User: A lone cysteine sits in the binding site of this target, an XRE family transcriptional regulator from Streptomyces. What does a nanobody need to bind there?

Target: MELAQEVGERLRRLRQGCGLSLSELARRSGVGKGTLSELETGRRNPTLETLYALTTALEAPLSTVVGPAPVQGAAVHAVLTDRVQDAAAVSEVYRIRIQSGAVQRSAAHVPGTEEHLLVFSGTARVGPASAPFEVSPGGHARWAADVPHQYEAVGRDVEGLLVVRYPVE

Starting nanobody: EVQLVESGGGLVQAGGSLRLSCAASGFDVEFLSMYWYRQAPGKQRVVVASINMFGIIKYSNSVKGRFTISRDNAKNTVYLQMNSLKPEDTAVYYCARSFGLPRRRPDHWGQGTQVTVSS

Structure prediction before any mutation:
Amino acid sequence: MELAQEVGERLRRLRQGCGLSLSELARRSGVGKGTLSELETGRRNPTLETLYALTTALEAPLSTVVGPAPVQGAAVHAVLTDRVQDAAAVSEVYRIRIQSGAVQRSAAHVPGTEEHLLVFSGTARVGPASAPFEVSPGGHARWAADVPHQYEAVGRDVEGLLVVRYPVE
Amino acid sequence: EVQLVESGGGLVQAGGSLRLSCAASGFDVEFLSMYWYRQAPGKQRVVVASINMFGIIKYSNSVKGRFTISRDNAKNTVYLQMNSLKPEDTAVYYCARSFGLPRRRPDHWGQGTQVTVSS
């Protein structure tokens, strides 16, 4: 079945399982109630930004609503490839492409979240929105993702592996 | 309406066992972090065990190896099996929940159930 229908069903189950109405989740996430309703019924294709807004409001990792199918944001194309969980953290592994010509802006994730990027090709400009930095091919970087942060390709598209690490207390 | 109802407390001899239950309504325990806290007389309420939405379990050092948290999603109930009980385990035990991962302070609490361990 379509990606939008699968994501919508997972989102609805998560919201209802948390005991939240559409209005309550909309208020907490800043996502419009109509948009949320369309997402839950599979009538709207999800964007990376919208899914993060919703899952962050539920203090849950993005992987609770996304499966292996690609999700697109303003500049980032992301495919979840693995999720590793233990007593210390939940870590999500994404194959990403950062598309040149746009900037992917992300709001803060839940407290303590870190991101790691390994760049395969291209040069990425990433990290906290207040002080982004460049990562060259073969390079690795780590930054706090519980503050506003961004991803940008310098010149050409970037291919890389992104790890999002949600610590567990 | 969110409700958490603890049961299973009581008086038990040191070395004994008790099983606490926390029946939840208004949400599904599967989707949130669930906790057992305890409050000994004159002390602050402290966490003893948690289980998150992915099934990851944590224990305080004082109960590790003696207590087991579990959940039954079909019954929407969380349990605390308490073995090898000591007088120091005497406390009011509370079930609690929070959204998502267990880094957040609980937003709902049960009424508590008294556990008394005699020498």
């Amino acid at each position: 079945m379509e990606l939008a229908q699968e994501v919508g069903e997972r989102l609805r189950r998560l919201r209802q399982g948390c005991g939240l109405s559409l209005s309550e989740l909309a208020r907490r996430s800043g996502v419009g109630k109509g948009t949320l309703s369309e997402l839950e019924t599979g009538r709207r294709n999800p964007t990376l930004e919208t899914l993060y807004a919703l899952t962050t409001a539920l203090e849950a990792p993005l992987s609770t609503v996304v499966g292996p199918a690609p999700v697109q944001g303003a500049a980032v194309h992301a495919v979840l490839t693995d999720r590793v969980q233990d007593a210390a953290a939940v870590s999500e592994v994404y194959r990403i492409r950062i598309q040149s010509g746009a900037v992917q802006r992300s709001a803060a994730h839940v407290p303590g979240t870190e991101e790691h990027l390994l760049v395969f090709s291209g040069t990425a400009r990433v990290g906290p929105a207040s002080a982004p930095f460049e990562v060259s091919p073969g390079g690795h970087a780590r930054w706090a993702a519980d503050v506003p942060h961004q991803y940008e390709a310098v010149g050409r598209d970037v291919e890389g592996l992104l790890v999002v690490r949600y610590p567990v207390e | 309406e969110v409700q958490l109802v603890e049961s299973g407390g009581g008086l038990v001899q040191a070395g004994g066992s008790l099983r606490l239950s926390c029946a939840a309504s208004g949400f599904d325990v599967e989707f949130l972090s669930m906790y057992w806290y305890r409050q000994a007389p004159g002390k602050q309420r402290v966490v003893v065990a948690s289980i998150n939405m992915f099934g990851i379990i944590k224990y305080s050092n004082s109960v590790k190896g003696r207590f087991t948290i579990s959940r039954d999603n079909a019954k929407n109930t969380v349990y605390l099996q308490m073995n090898s009980l000591k007088p120091e385990d005497t406390a009011v035990y509370y079930c609690a929940r929070s959204f998502g991962l267990p880094r957040r302070r609980p937003d709902h609490w049960g009424q508590g159930t008294q556990v008394t361990v005699s020498s």

Model: Comparing mutants offers clues. Every structure and outcome here is a computed view of the interface, not a laboratory measurement. Numbering is sequential along each chain, without an antibody scheme.

User: What does M53→V do in the binder's CDR2?

Model: It is predicted to be strongly deleterious. M53 rests against target T64, while the valine mutant has no reliable pose. A shorter, beta-branched side chain may fit poorly here.

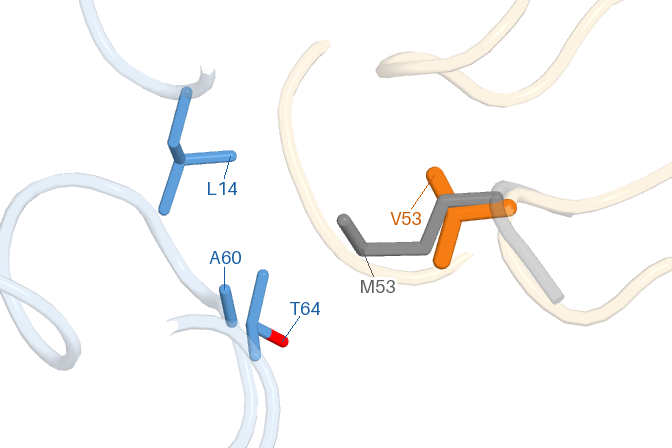
M53→V near target L14, A60 and T64, with the old side chain gray, the new one orange and target residues blue. These views use one predicted model apiece and draw its polar contacts as dashes; only those that persist from model to model count as bonds in the text.

User: And D28→L, in CDR1?

Model: This edit is computed to be favorable, and the mutant becomes the current lead. Both residues touch target G17 and share a backbone hydrogen bond with it, so the contacts don't explain the gain.

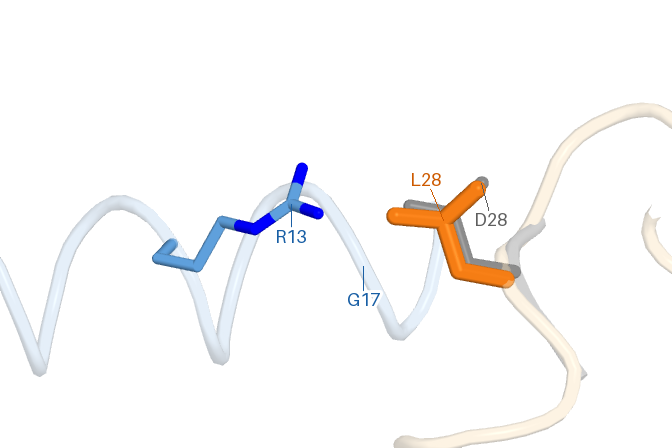
D28→L near target R13 and G17.

User: What about I56→Y, in CDR2?

Model: It is expected to enhance affinity and joins L28 in the current lead. Tyrosine keeps isoleucine's contacts with target Q85, D86 and A87 and adds a hydrogen bond to the A87 backbone, a plausible source of the gain. Binder N52 and K58 also gain hydrogen bonds to the target, though F54 loses one.

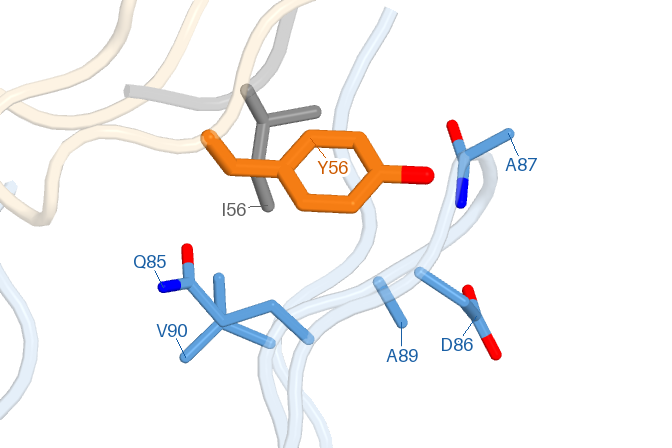
I56→Y near target Q85, D86 and A87.

User: How does R97→E fare in CDR3?

Model: The mutant is far less likely to bind, by the model. R97 only grazes target C18, yet reversing its charge leaves no dependable pose. The arginine may support the binder's own loop shape.

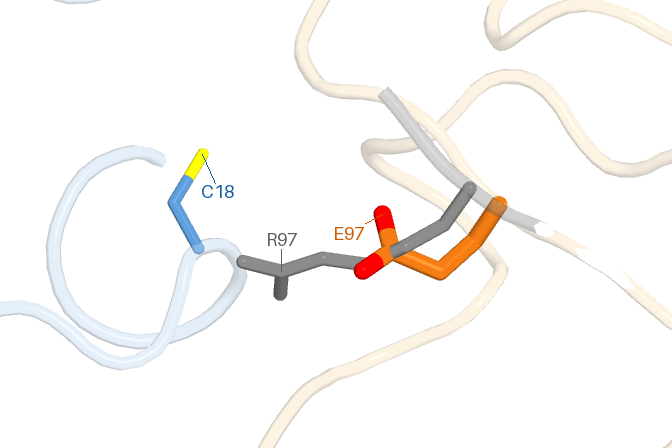
R97→E near target C18.

User: And L101→F, also in CDR3?

Model: It is computed to be unfavorable. Both residues hydrogen-bond to the backbone of target E59 and nestle among P61, V90, Y166 and V168. Binder M53 and K58 lose contacts, suggesting that the bulkier ring shifts the fit.

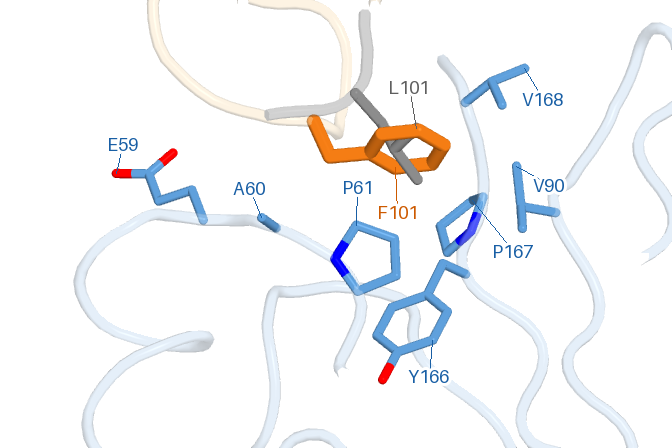
L101→F near target E59, P61, V90, Y166 and V168.

User: What happens with R97→I?

Model: A large reduction in affinity is expected. The faint contact with target C18 disappears, and binder F31, M53 and K58 lose contacts too. Since isoleucine is uncharged, the trouble at this position seems to go beyond charge reversal.

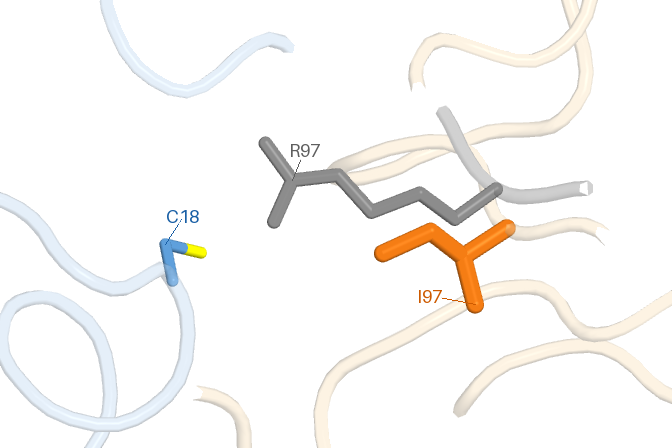
R97→I near target C18.

User: And M53→S?

Model: By the model, binding becomes much less likely. In the current lead, methionine lies against target A60 and T64, whereas the serine mutant cannot be placed with confidence. A small polar group probably cannot cover that surface.

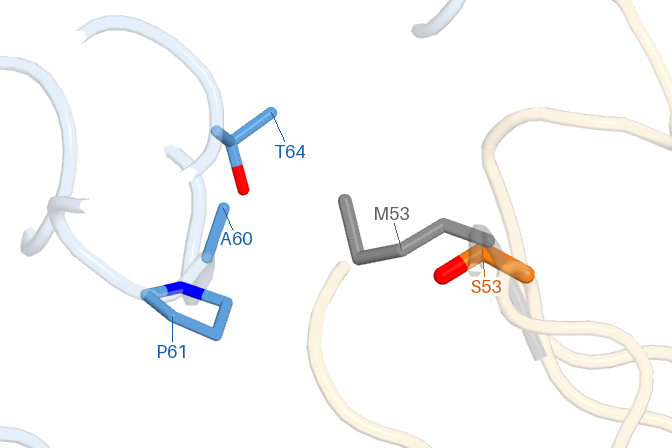
M53→S near target A60, P61 and T64.

User: What does R103→Y do in CDR3?

Model: It is predicted to be deleterious. Arginine brushes target E59, V110, P167 and E169, while tyrosine settles onto V168 and E169. Closer packing may not repay the loss of positive charge near those glutamates.

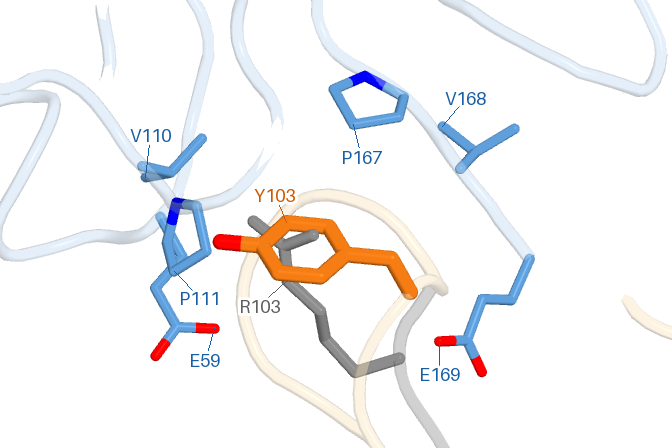
R103→Y near target E59, V110, P167, V168 and E169.

User: And its neighbor, R104→S?

Model: The prediction is neutral, and the current lead stays. Either residue only skims target E169, so this side chain appears to contribute little.

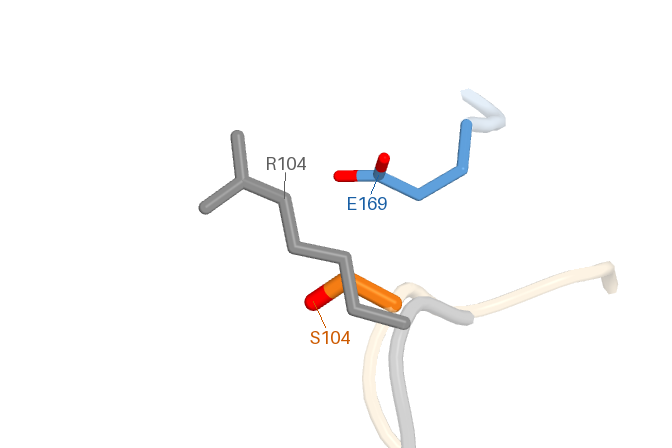
R104→S near target E169.

User: What about P102→G, in the same loop?

Model: Affinity is expected to stay about level, and proline is kept. It contacts target V168 and shares a backbone hydrogen bond with E169, which glycine hardly reaches. New contacts from binder R103 to target V168 and from binder R104 to target E59 may compensate.

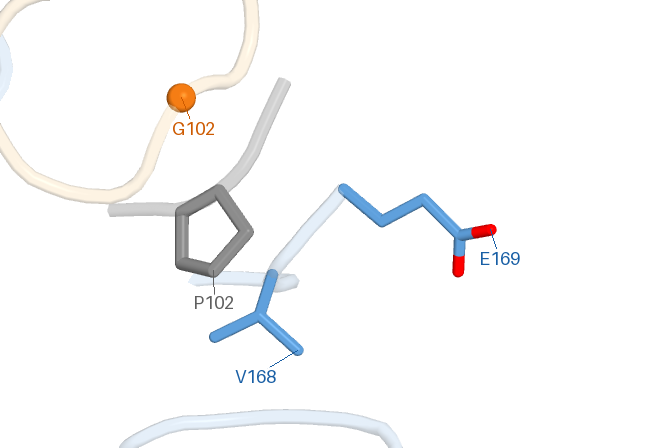
P102→G near target V168 and E169.

User: How does L28→E fare?

Model: It is predicted to be beneficial, so the current lead now carries E28 and Y56. The contact and backbone hydrogen bond with target G17 persist unchanged. Leucine outranks aspartate and glutamate outranks leucine, so neither contacts nor charge alone explain the order.

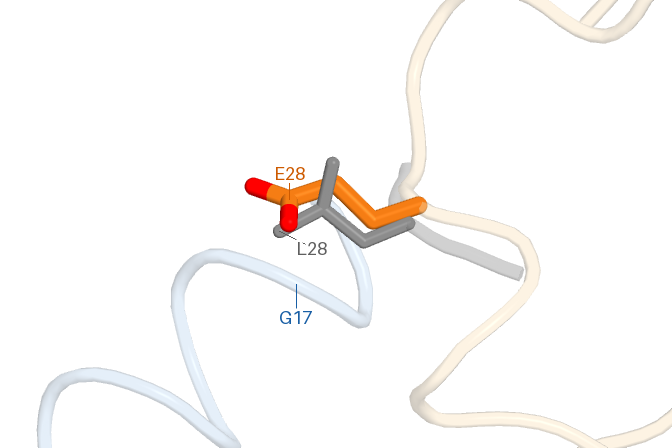
L28→E near target G17.

User: And R97→V?

Model: This is computed to be highly unfavorable. Arginine's light touch on target C18 gives way to no trustworthy pose. With glutamate and isoleucine also costly, a structural role for R97 is a reasonable inference.

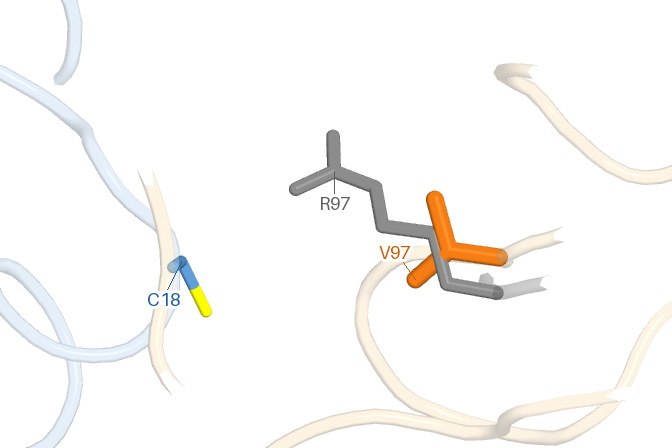
R97→V near target C18.

User: What does Y56→R do?

Model: It is expected to reduce affinity sharply. Arginine still lies along target Q85, D86 and A87 but lacks the hydrogen bond to the A87 backbone, and binder G100 and P102 lose their backbone bonds to the target. Although D86 is acidic, no salt bridge forms with it, and tyrosine's ring and hydroxyl seem the better match.

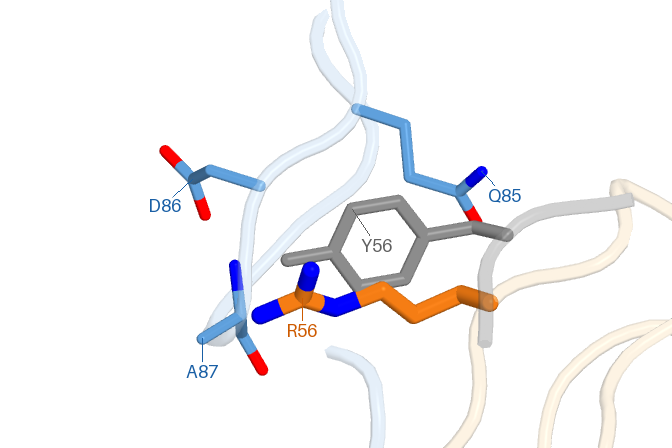
Y56→R near target Q85, D86 and A87.

User: What about L101→F with E28 present?

Model: The mutant is less likely to bind, by the model. Phenylalanine again keeps leucine's partners, while binder M53 loses target A60 and binder F99 trades target R28 for L58. This hydrophobic patch seems better sized for leucine.

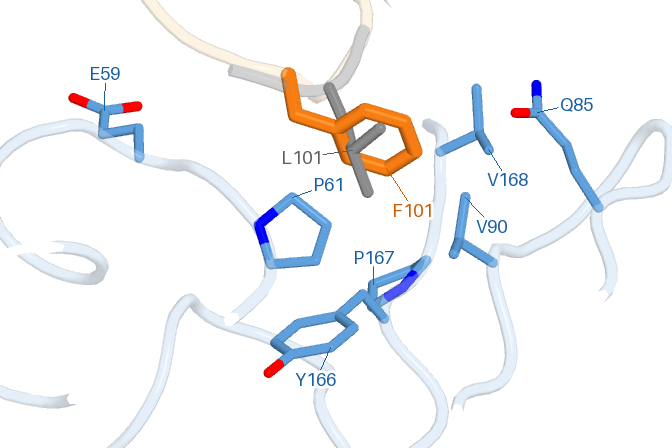
L101→F near target E59, P61, V90, Y166 and V168.

User: And F31→E, in CDR1?

Model: A strongly deleterious effect is predicted. The ring covers R13, L14 and G17 on a target helix, but glutamate retains only G17. Nonpolar coverage probably matters here, and the new charge forms no salt bridge with R13.

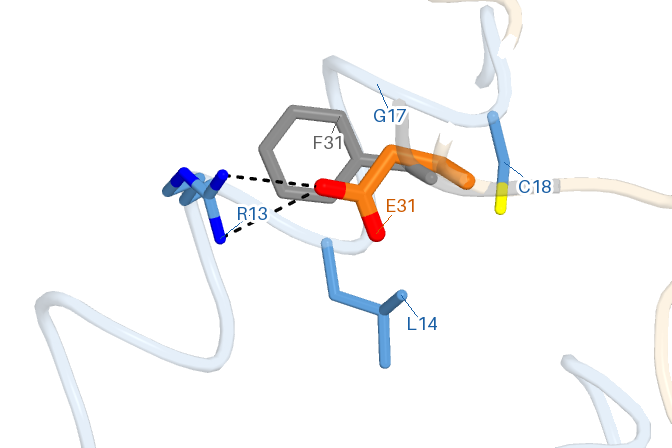
F31→E near target R13, L14, G17 and C18.

User: How does M53→L fare?

Model: It is predicted to be neutral, so methionine stays. Leucine meets target A60 and T64 more lightly than methionine does. Unlike valine or serine, it may have just enough nonpolar reach.

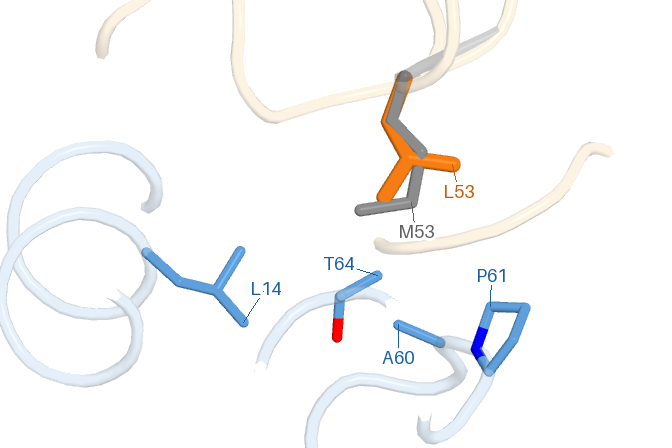
M53→L near target L14, A60, P61 and T64.

User: And G26→S, in CDR1?

Model: By the model, binding is about as likely as before, and glycine is retained. Both residues scarcely meet target G19, consistent with a peripheral position.

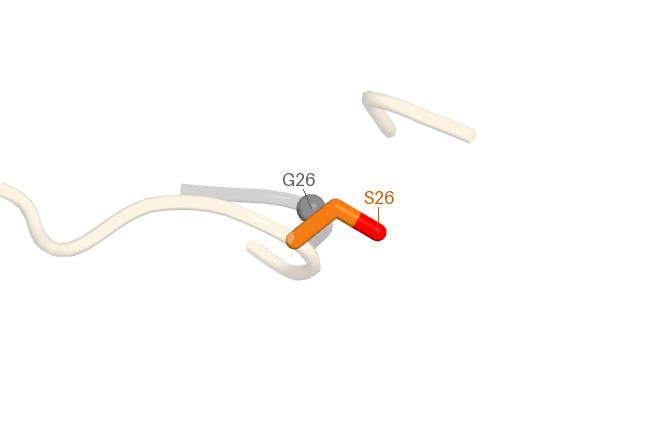
G26→S, with no target residue close enough to be drawn.

User: What does F54→D do in CDR2?

Model: It is computed to be very unfavorable. Phenylalanine presses against target P61, R83 and Q85. Aspartate exchanges that packing for a salt bridge with R83, which apparently cannot replace the ring's broad surface.

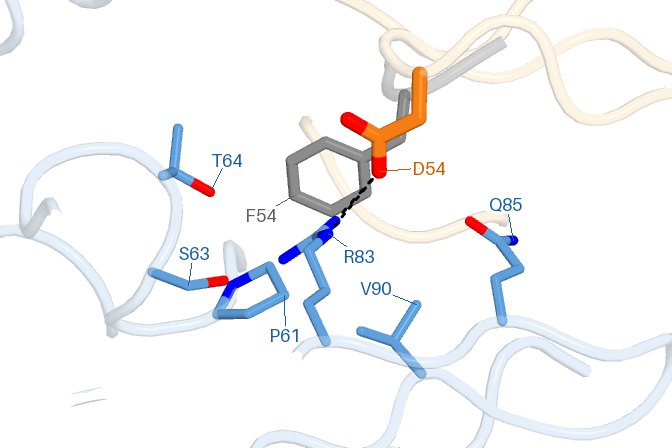
F54→D near target P61, R83 and Q85.

User: Which design ranks highest overall?

Model: The one carrying D28→E and I56→Y, which the model finds far more likely to bind than the start, with a confidently predicted interface.

Final nanobody: EVQLVESGGGLVQAGGSLRLSCAASGFEVEFLSMYWYRQAPGKQRVVVASINMFGYIKYSNSVKGRFTISRDNAKNTVYLQMNSLKPEDTAVYYCARSFGLPRRRPDHWGQGTQVTVSS

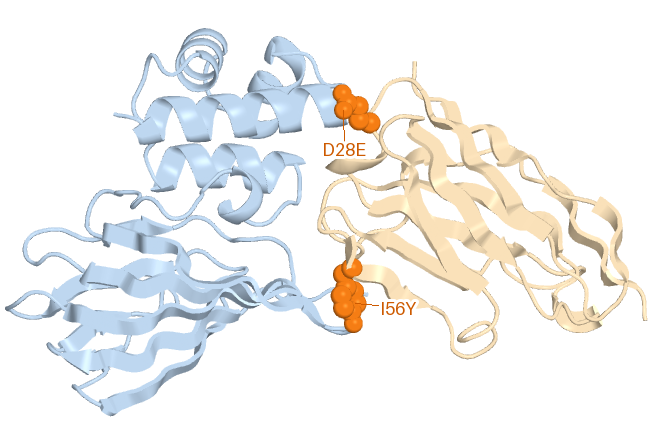
The whole final complex, with the target pale blue, the binder pale orange and the changed side chains, E28 and Y56, as orange spheres.

User: So what does this target want from a binder?

Model: The predictions favor aromatic and nonpolar packing, supported by hydrogen bonds to the target's backbone. On the binder, that means F31 against the target helix at R13 and L14, F54 over target P61, R83 and Q85, and Y56 bonding to target A87. Binder L32 and F99 cover the target's cysteine, C18, though no mutant tests them.

Elsewhere on the binder, they favor methionine or leucine at 53, leucine over phenylalanine at 101, and arginine at 97 and 103. Glutamate is preferred at 28 for reasons the contacts leave open, while 26, 102 and 104 tolerate the edits tried. They disfavor swapping the interface aromatics for charged residues, even beside an opposite charge, shrinking 53 to valine or serine, and replacing R97 just because it makes so little contact.